Scientist: The target is 6-phosphogluconolactonase, with this sequence: MCCCWVTLSLRLLQTHLLSRLPIPDSQVITINPQLPVEEAAEDYAKKLRQAFQGDSVPVFDLLILGVGPDGHTCSLFPDHPLLQEREKIVAPISDSPKPPPQRVTLTLPVLNAARTVIFVATGEGKAAVLKRILEDKEENPLPAALVQPHTGKLCWFLDEAAAGLLTVPFEKHSTL

The starting minibinder is: QRRLPIFINGEDFLDGAPPGSRPSVTIDLRPFRNSQGNIDDDVDIVEDVDGRVTRRRFRLTFPDENQ

Predicted starting complex, target first:
Amino acid sequence: MCCCWVTLSLRLLQTHLLSRLPIPDSQVITINPQLPVEEAAEDYAKKLRQAFQGDSVPVFDLLILGVGPDGHTCSLFPDHPLLQEREKIVAPISDSPKPPPQRVTLTLPVLNAARTVIFVATGEGKAAVLKRILEDKEENPLPAALVQPHTGKLCWFLDEAAAGLLTVPFEKHSTL
Amino acid sequence: QRRLPIFINGEDFLDGAPPGSRPSVTIDLRPFRNSQGNIDDDVDIVEDVDGRVTRRRFRLTFPDENQ
Repeated sequence: MCCCWVTLSLRLLQTHLLSRLPIPDSQVITINPQLPVEEAAEDYAKKLRQAFQGDSVPVFDLLILGVGPDGHTCSLFPDHPLLQEREKIVAPISDSPKPPPQRVTLTLPVLNAARTVIFVATGEGKAAVLKRILEDKEENPLPAALVQPHTGKLCWFLDEAAAGLLTVPFEKHSTL
Repeated sequence: QRRLPIFINGEDFLDGAPPGSRPSVTIDLRPFRNSQGNIDDDVDIVEDVDGRVTRRRFRLTFPDENQ
């Protein structure tokens, strides 16, 4: 059973991406911005479980994710307790270090269950964090470094500026 | 019609662009049937930074679609 869903950050993707994709609006699952963050997370989790027709961790065929200069992805920030969440598939955060403080995020179990993850990172402002994520073996890995699909593929799409501090070639697949 | 469950979070794709630039990223998902009968998607990621356009293509392969 295959379905196509697009879950969006409203700021960028609604203005540029959905107008260019041949995806009917009825196939887009979005966060309800009218709900308090805790209810929004539960509502979104319910929509995902209904779309995947199950109680287990939803297995996305494709995640396309960004990374911040601090190494966060989705709304999973460095040293935040949500990095330890193993039960919820969608979680609220009310103390986000970046505005807005109230956010809804997929959790690491969902990210690591996906069949393919593509990270997109551009610009020299990402170069330092990408060196840390991809080439340093830190005892406390940054959130994007914790995204290691168990049975799936991992690819990083970088421009030259973002890759400027890397010492090894980066390919579109992770060998992990 | 079979579709792939896809999640896209582009919040930070463009964070770190040069000051004064107006970057954009376009993601195009196009179905493709390969030579073995599998249904793949091409993911085109097109980046435009002040007229400097780059395109990267990644092909998703899902061999269970041969069933």

All structures and binding changes here are computed predictions, not measurements.

The first round mutates the binder with F7I, L29M and D64E. What happens?

Colleague: These sit in strand 1, strand 2 and a loop. The starting design, our baseline, has no reliable pose, so its contacts are unknown. The variant ranks lower and has no reliable pose either.

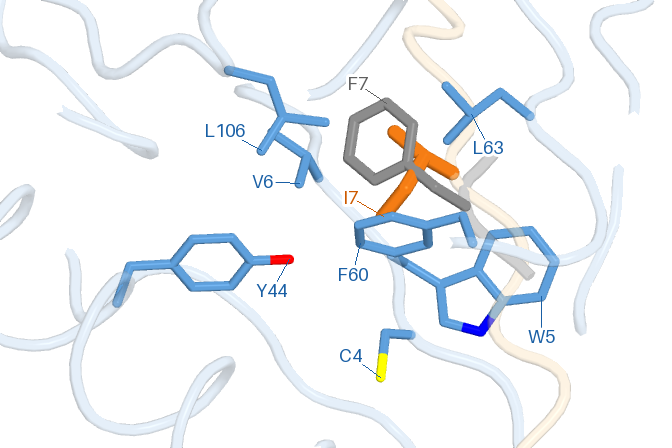
F7I near target F60, L63 and L106, with the old side chain gray, the new one orange and target residues blue. Dashes in these pictures mark polar contacts in a single prediction; the description keeps to bonds found in a majority of the models.

Scientist: What about G10S and E11Y in the binder's helix, with T26Q in strand 2?

Colleague: That is a predicted loss. The binder's placement stays uncertain, so no contacts explain it.

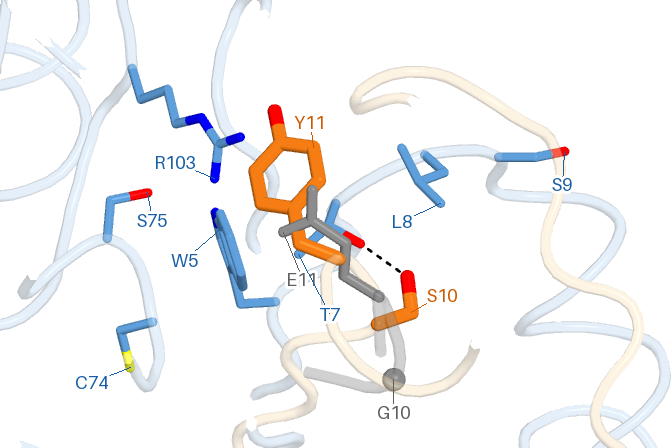
E11Y and G10S, with target T7, C74 and R103.

Scientist: And R3E in the opening loop, P5R in strand 1, F13I in the helix and R56F in strand 4?

Colleague: Together they rank worse, again without a dependable pose.

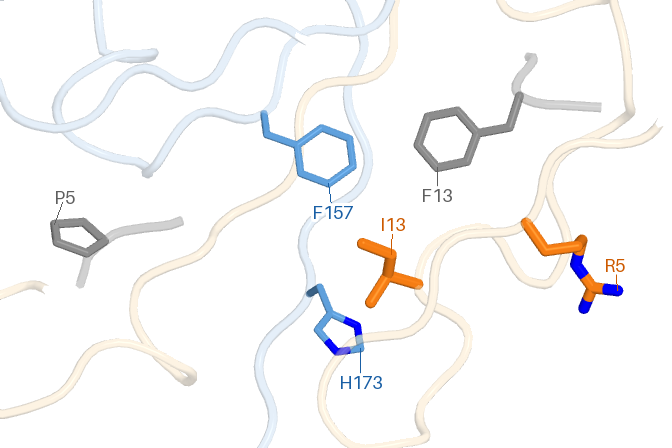
F13I and P5R with target F157 and H173, the old binder laid onto the new pose.

Scientist: Suppose R56F comes with R3L and, in strand 2, V25A?

Colleague: This set is computed to be unfavorable. Two arginines become hydrophobic, but no clear interface forms.

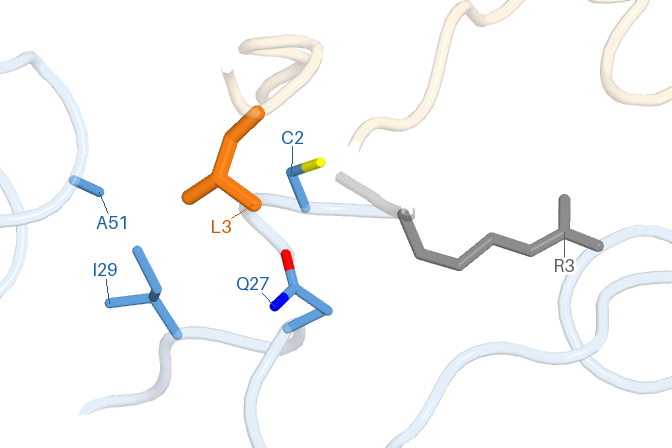
R3L with target C2, Q27 and A51, the old binder laid onto the new pose.

Scientist: What does R56F do alone?

Colleague: It ranks lower too, and where the phenylalanine would sit is unresolved.

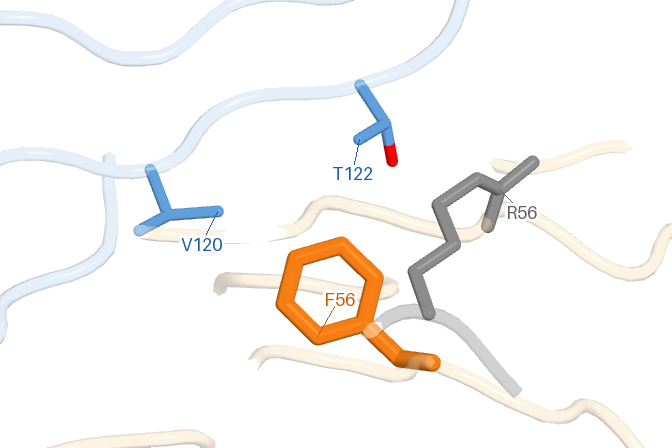
R56F with target V120 and T122, the old binder laid onto the new pose.

Scientist: Next come N9V in strand 1, and E11N and D12P in the helix.

Colleague: They give a predicted loss, so the start remains the baseline. Proline can disturb a helix, though without a trustworthy pose that is only a guess.

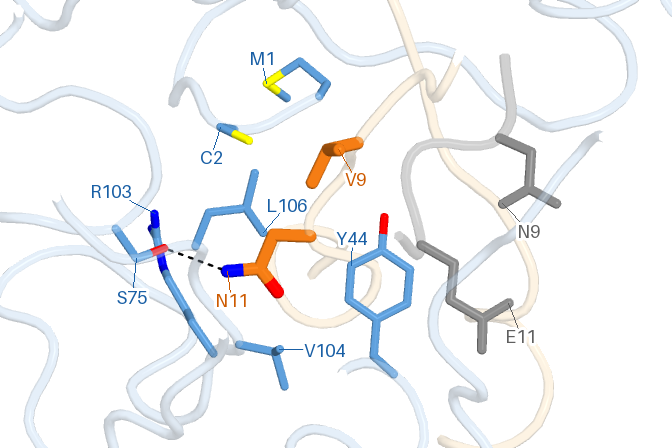
N9V and E11N with target Y44, S75 and R103, the old binder laid onto the new pose.

Scientist: How about F7Y, which adds a hydroxyl to the ring in strand 1?

Colleague: It ranks higher and becomes the baseline, now with a defined pose. Binder Y7 rests against target T7, F60, L63, L65 and L106, and its backbone hydrogen-bonds to the backbones of target L62 and I64. This suggests strand pairing anchored by a ring in a mostly hydrophobic patch. The hydroxyl has no evident bonding partner, so the contacts don't explain tyrosine's advantage.

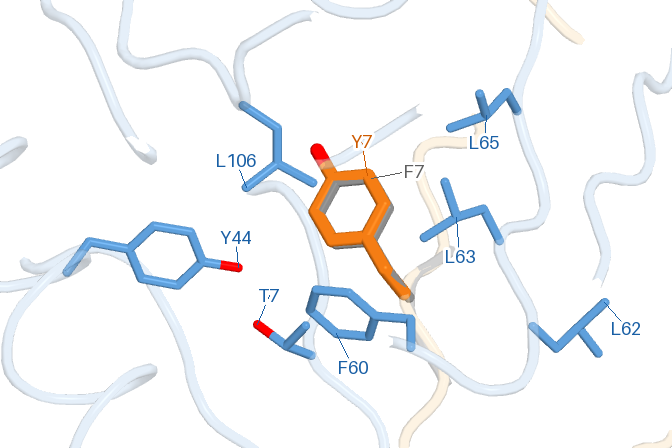
F7Y among target F60, L63, L65 and L106.

Scientist: On that baseline, take L4Y, I8N, G16N and I27Y. What do the old residues touch?

Colleague: In the binder's loops, L4 meets target C2, C4 and D61 and pairs backbones with target C3 and W5, while G16 does so with target E124 and G125. Binder I8 lies against target V6, L8, L12, L17 and I64, and binder I27 in strand 2 also touches that I64. The predicted loss is large, and the pose becomes uncertain. Putting polar asparagine in the hydrophobic surroundings of position 8 is a plausible cause, but it isn't isolated.

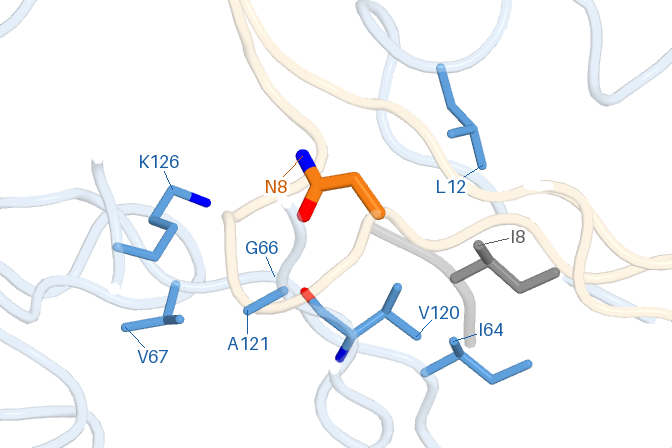
I8N near target L12, I64 and V120, the variant laid onto the earlier pose.

Scientist: What about I6V, D12E, F13V and P31I?

Colleague: Binder I6 touches target L62 and pairs backbones with target W5 and T7. Binder D12 lies along target G66 to G68, hydrogen-bonds to target H72 and K126, and forms a salt bridge with target K98. Binder F13 covers target I64, L65, G66 and V120, while binder P31 makes no lasting contact. The variant ranks far worse and cannot be placed reliably. The smaller valines may leave gaps, and the longer glutamate may misplace its charge.

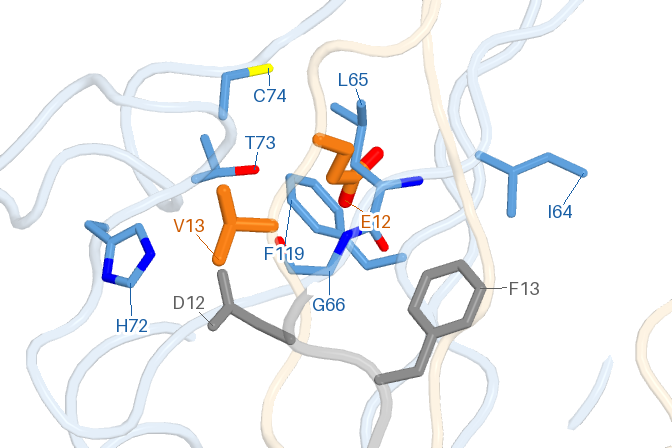
D12E and F13V near target I64, G66 and H72, the variant laid onto the earlier pose.

Scientist: And F13I alone, replacing that same ring?

Colleague: The ranking is essentially unchanged, so the baseline keeps F13. Isoleucine still touches target G66 and V120, but not I64 or L65, and its backbone bonds to target K126 instead of T122. Elsewhere, binder D12 gains a bond to the backbone of target C74, and binder D15 reaches target G68 and P69. Binder E11 loses salt bridges to target K98 and R103, and binder N9 its bond to target G66. These changes may roughly cancel.

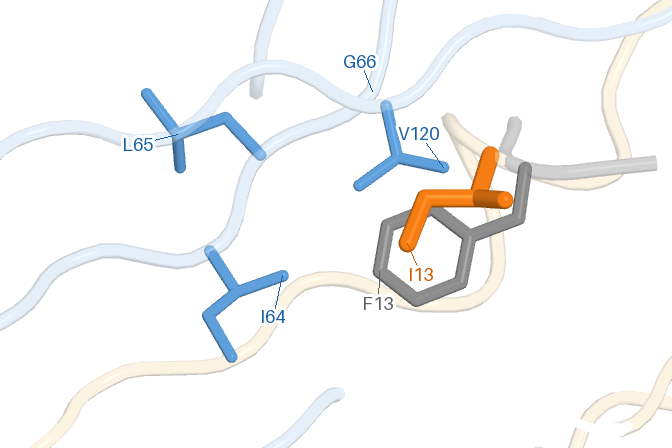
F13I beside target I64, L65, G66 and V120.

Scientist: Now combine R3L, Y7F, F13I and R56F.

Colleague: Binder R3 leans on target W5 and binder R56 on target D159, with positions 7 and 13 seated as before. The combination is computed to be unfavorable, and no clear pose remains to show which mutation is responsible.

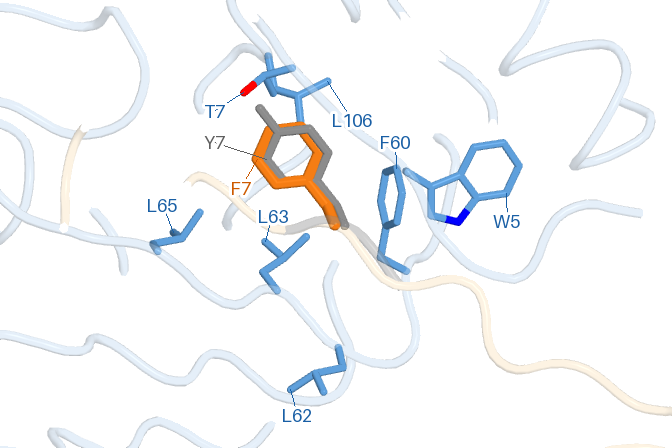
Y7F with target T7, F60, L63 and L106.

Scientist: What if only R56F goes onto the Y7 baseline, replacing the arginine beside target D159?

Colleague: It ranks lower, with an uncertain pose. Removing a positive charge near that aspartate may be costly here, since binder E47 also sits close to it.

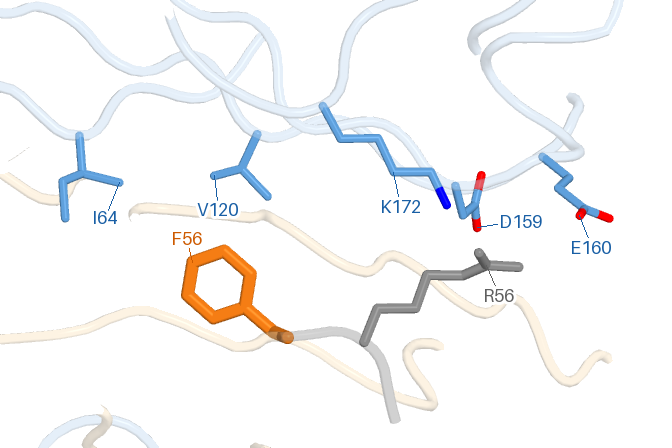
R56F near target V120 and D159, the variant laid onto the earlier pose.

Scientist: The next round has R3E, F13I, E47I and R56F.

Colleague: Binder E47, in strand 3, is that acid near target D159, and the other three start from the contacts already described. This is a large predicted gain, and all four mutations enter the baseline. The pose shifts, and binder F56 settles against target V120, T122, F157 and L158. Binder I13 touches target G66 and V120, binder I47 only grazes target V120 and T122, and binder E3 just brushes target D61.

Removing the repulsion between acids may let the phenylalanine use this hydrophobic patch. Every earlier variant with F56 retains E47 and ranks lower, which fits, but no round isolates E47I.

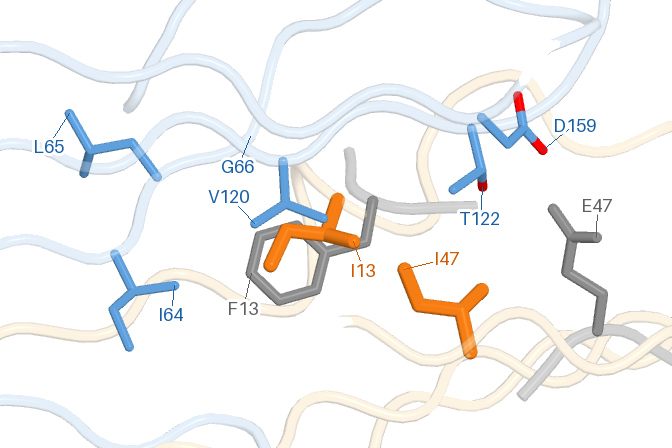
F13I and E47I with target G66, V120, T122 and D159.

Scientist: From there, what do P5E, Y7F and E65D do?

Colleague: Binder P5 contacts target F52, F60 and D61, binder Y7 occupies its patch and now reaches target C74, and binder E65 is in a loop with no stable contact. The variant ranks better and becomes the baseline. Binder E5 keeps the packing against target F52 and F60 and the backbone pairing with target D61 and L62, and adds a hydrogen bond to D61. Binder F7 holds the same hydrophobic patch, and binder D65 stays free.

Replacing proline supplies a backbone NH, which may suit the strand, though the credit can't be divided. The hydroxyl at position 7 appears dispensable in this setting.

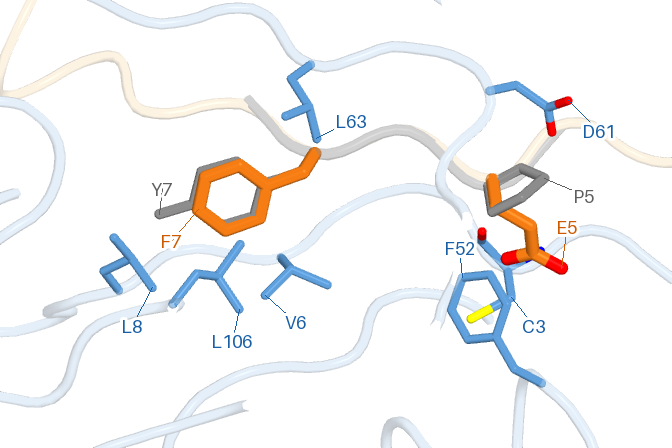
Y7F and P5E with target F52, D61, L63 and L106.

Scientist: How do E3M, D12K, I13Y and F62K fare?

Colleague: Binder E3 touches target M1, binder I13 target V120, and binder F62, in strand 4, target D61. Binder D12 hydrogen-bonds to target H72 and the backbone of target C74. The set is computed to be strongly unfavorable, with no dependable pose. Lysine cannot accept hydrogen bonds as aspartate does, which may contribute.

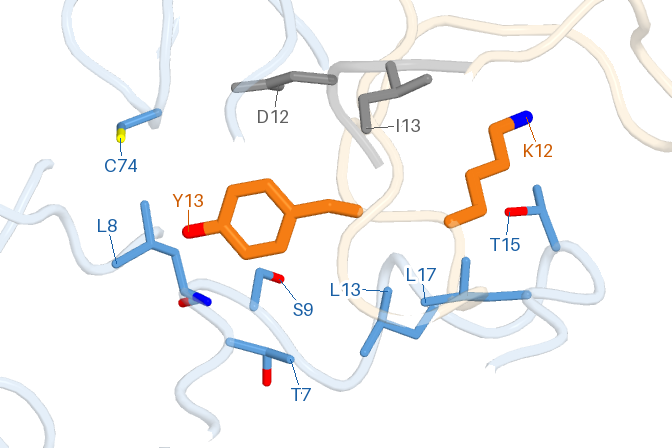
I13Y and D12K with target L8, L17 and C74, the variant laid onto the earlier pose.

Scientist: And I6A, N9I and L60A?

Colleague: Binder I6 in strand 1 and L60 in strand 4 both press against target L62, while binder N9 pairs backbones with target I64. The result ranks far lower and loses its defined placement. Two alanines probably cover that leucine poorly, although N9I could matter too.

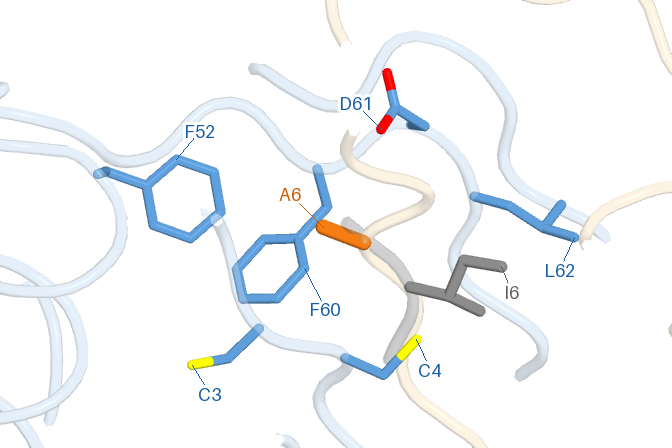
I6A near target C4, F60 and L62.

Scientist: What about E5K, D12E, R30M and F58R?

Colleague: Binder E5 and D12 make the bonds just described, and binder R30 in strand 2 has no persistent partner. Binder F58 in strand 4 lies against target I118 and F157. A large predicted loss follows, leaving the pose unresolved. Arginine likely suits that hydrophobic surface badly, and the charge reversal at 5 or longer acid at 12 may add to the cost.

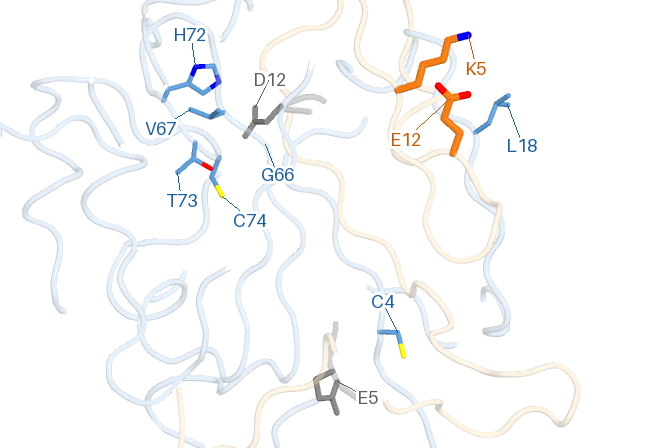
E5K and D12E with target C4, H72 and C74, the variant laid onto the earlier pose.

Scientist: And D12A, V25I and I45R?

Colleague: Binder D12 bonds to target H72 and C74. Binder V25 touches target L17 and pairs backbones with target L18, while binder I45 in strand 3 skims target I64 and V120. This ranks far worse, without a reliable pose. Alanine removes the carboxylate and arginine brings charge toward hydrophobic residues, so either could be responsible.

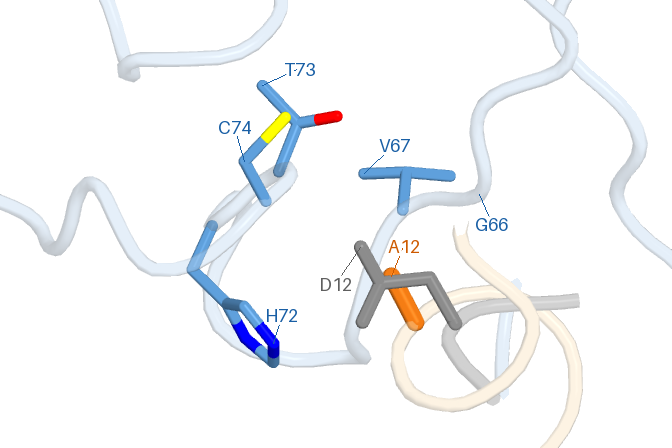
D12A beside target G66, H72 and C74.

Scientist: Which design ranks best overall?

Colleague: The baseline from round fourteen, which ranks far above the start and has a confidently predicted interface. It carries R3E, P5E, F13I, E47I, R56F and E65D, with position 7 back to phenylalanine.

Its sequence is: QRELEIFINGEDILDGAPPGSRPSVTIDLRPFRNSQGNIDDDVDIVIDVDGRVTRFRFRLTFPDDNQ

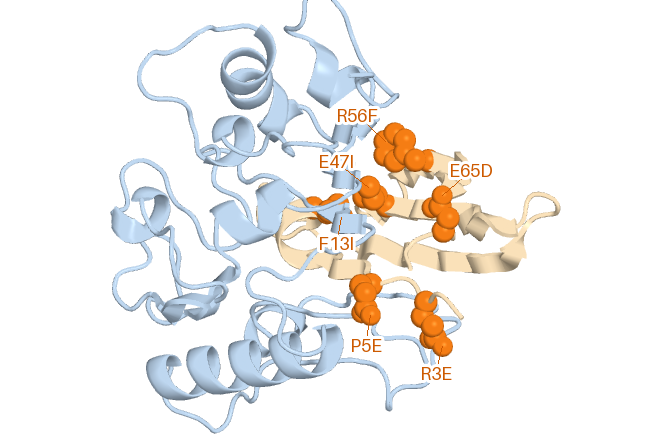
The final complex, with the target pale blue, the binder pale orange and side chains that differ from the start as orange spheres.

Scientist: So what does this target want from a binder?

Colleague: The predictions favor a strand, binder positions 5 to 9, that pairs with the target backbone at W5, D61, L62 and I64. Position 7 suits an aromatic ring against target F60, L63, L65 and L106. Hydrophobic side chains at binder 6 and 60 cover target L62, and those at 8 and 27 cover target I64. Phenylalanines at 56 and 58 cover the patch around target I118, V120 and F157, though F56 is favored only in the combination that also removes the acid at 47. In the helix, the favored designs keep aspartate at 12 for target H72 and C74, and isoleucine or phenylalanine at 13 for target V120.

The predictions argue against shrinking these hydrophobic side chains to alanine or valine, making them polar or charged, replacing binder D12, or leaving an acid beside target D159. Most of that evidence comes from grouped mutations, so it supports the overall pattern more firmly than any single substitution.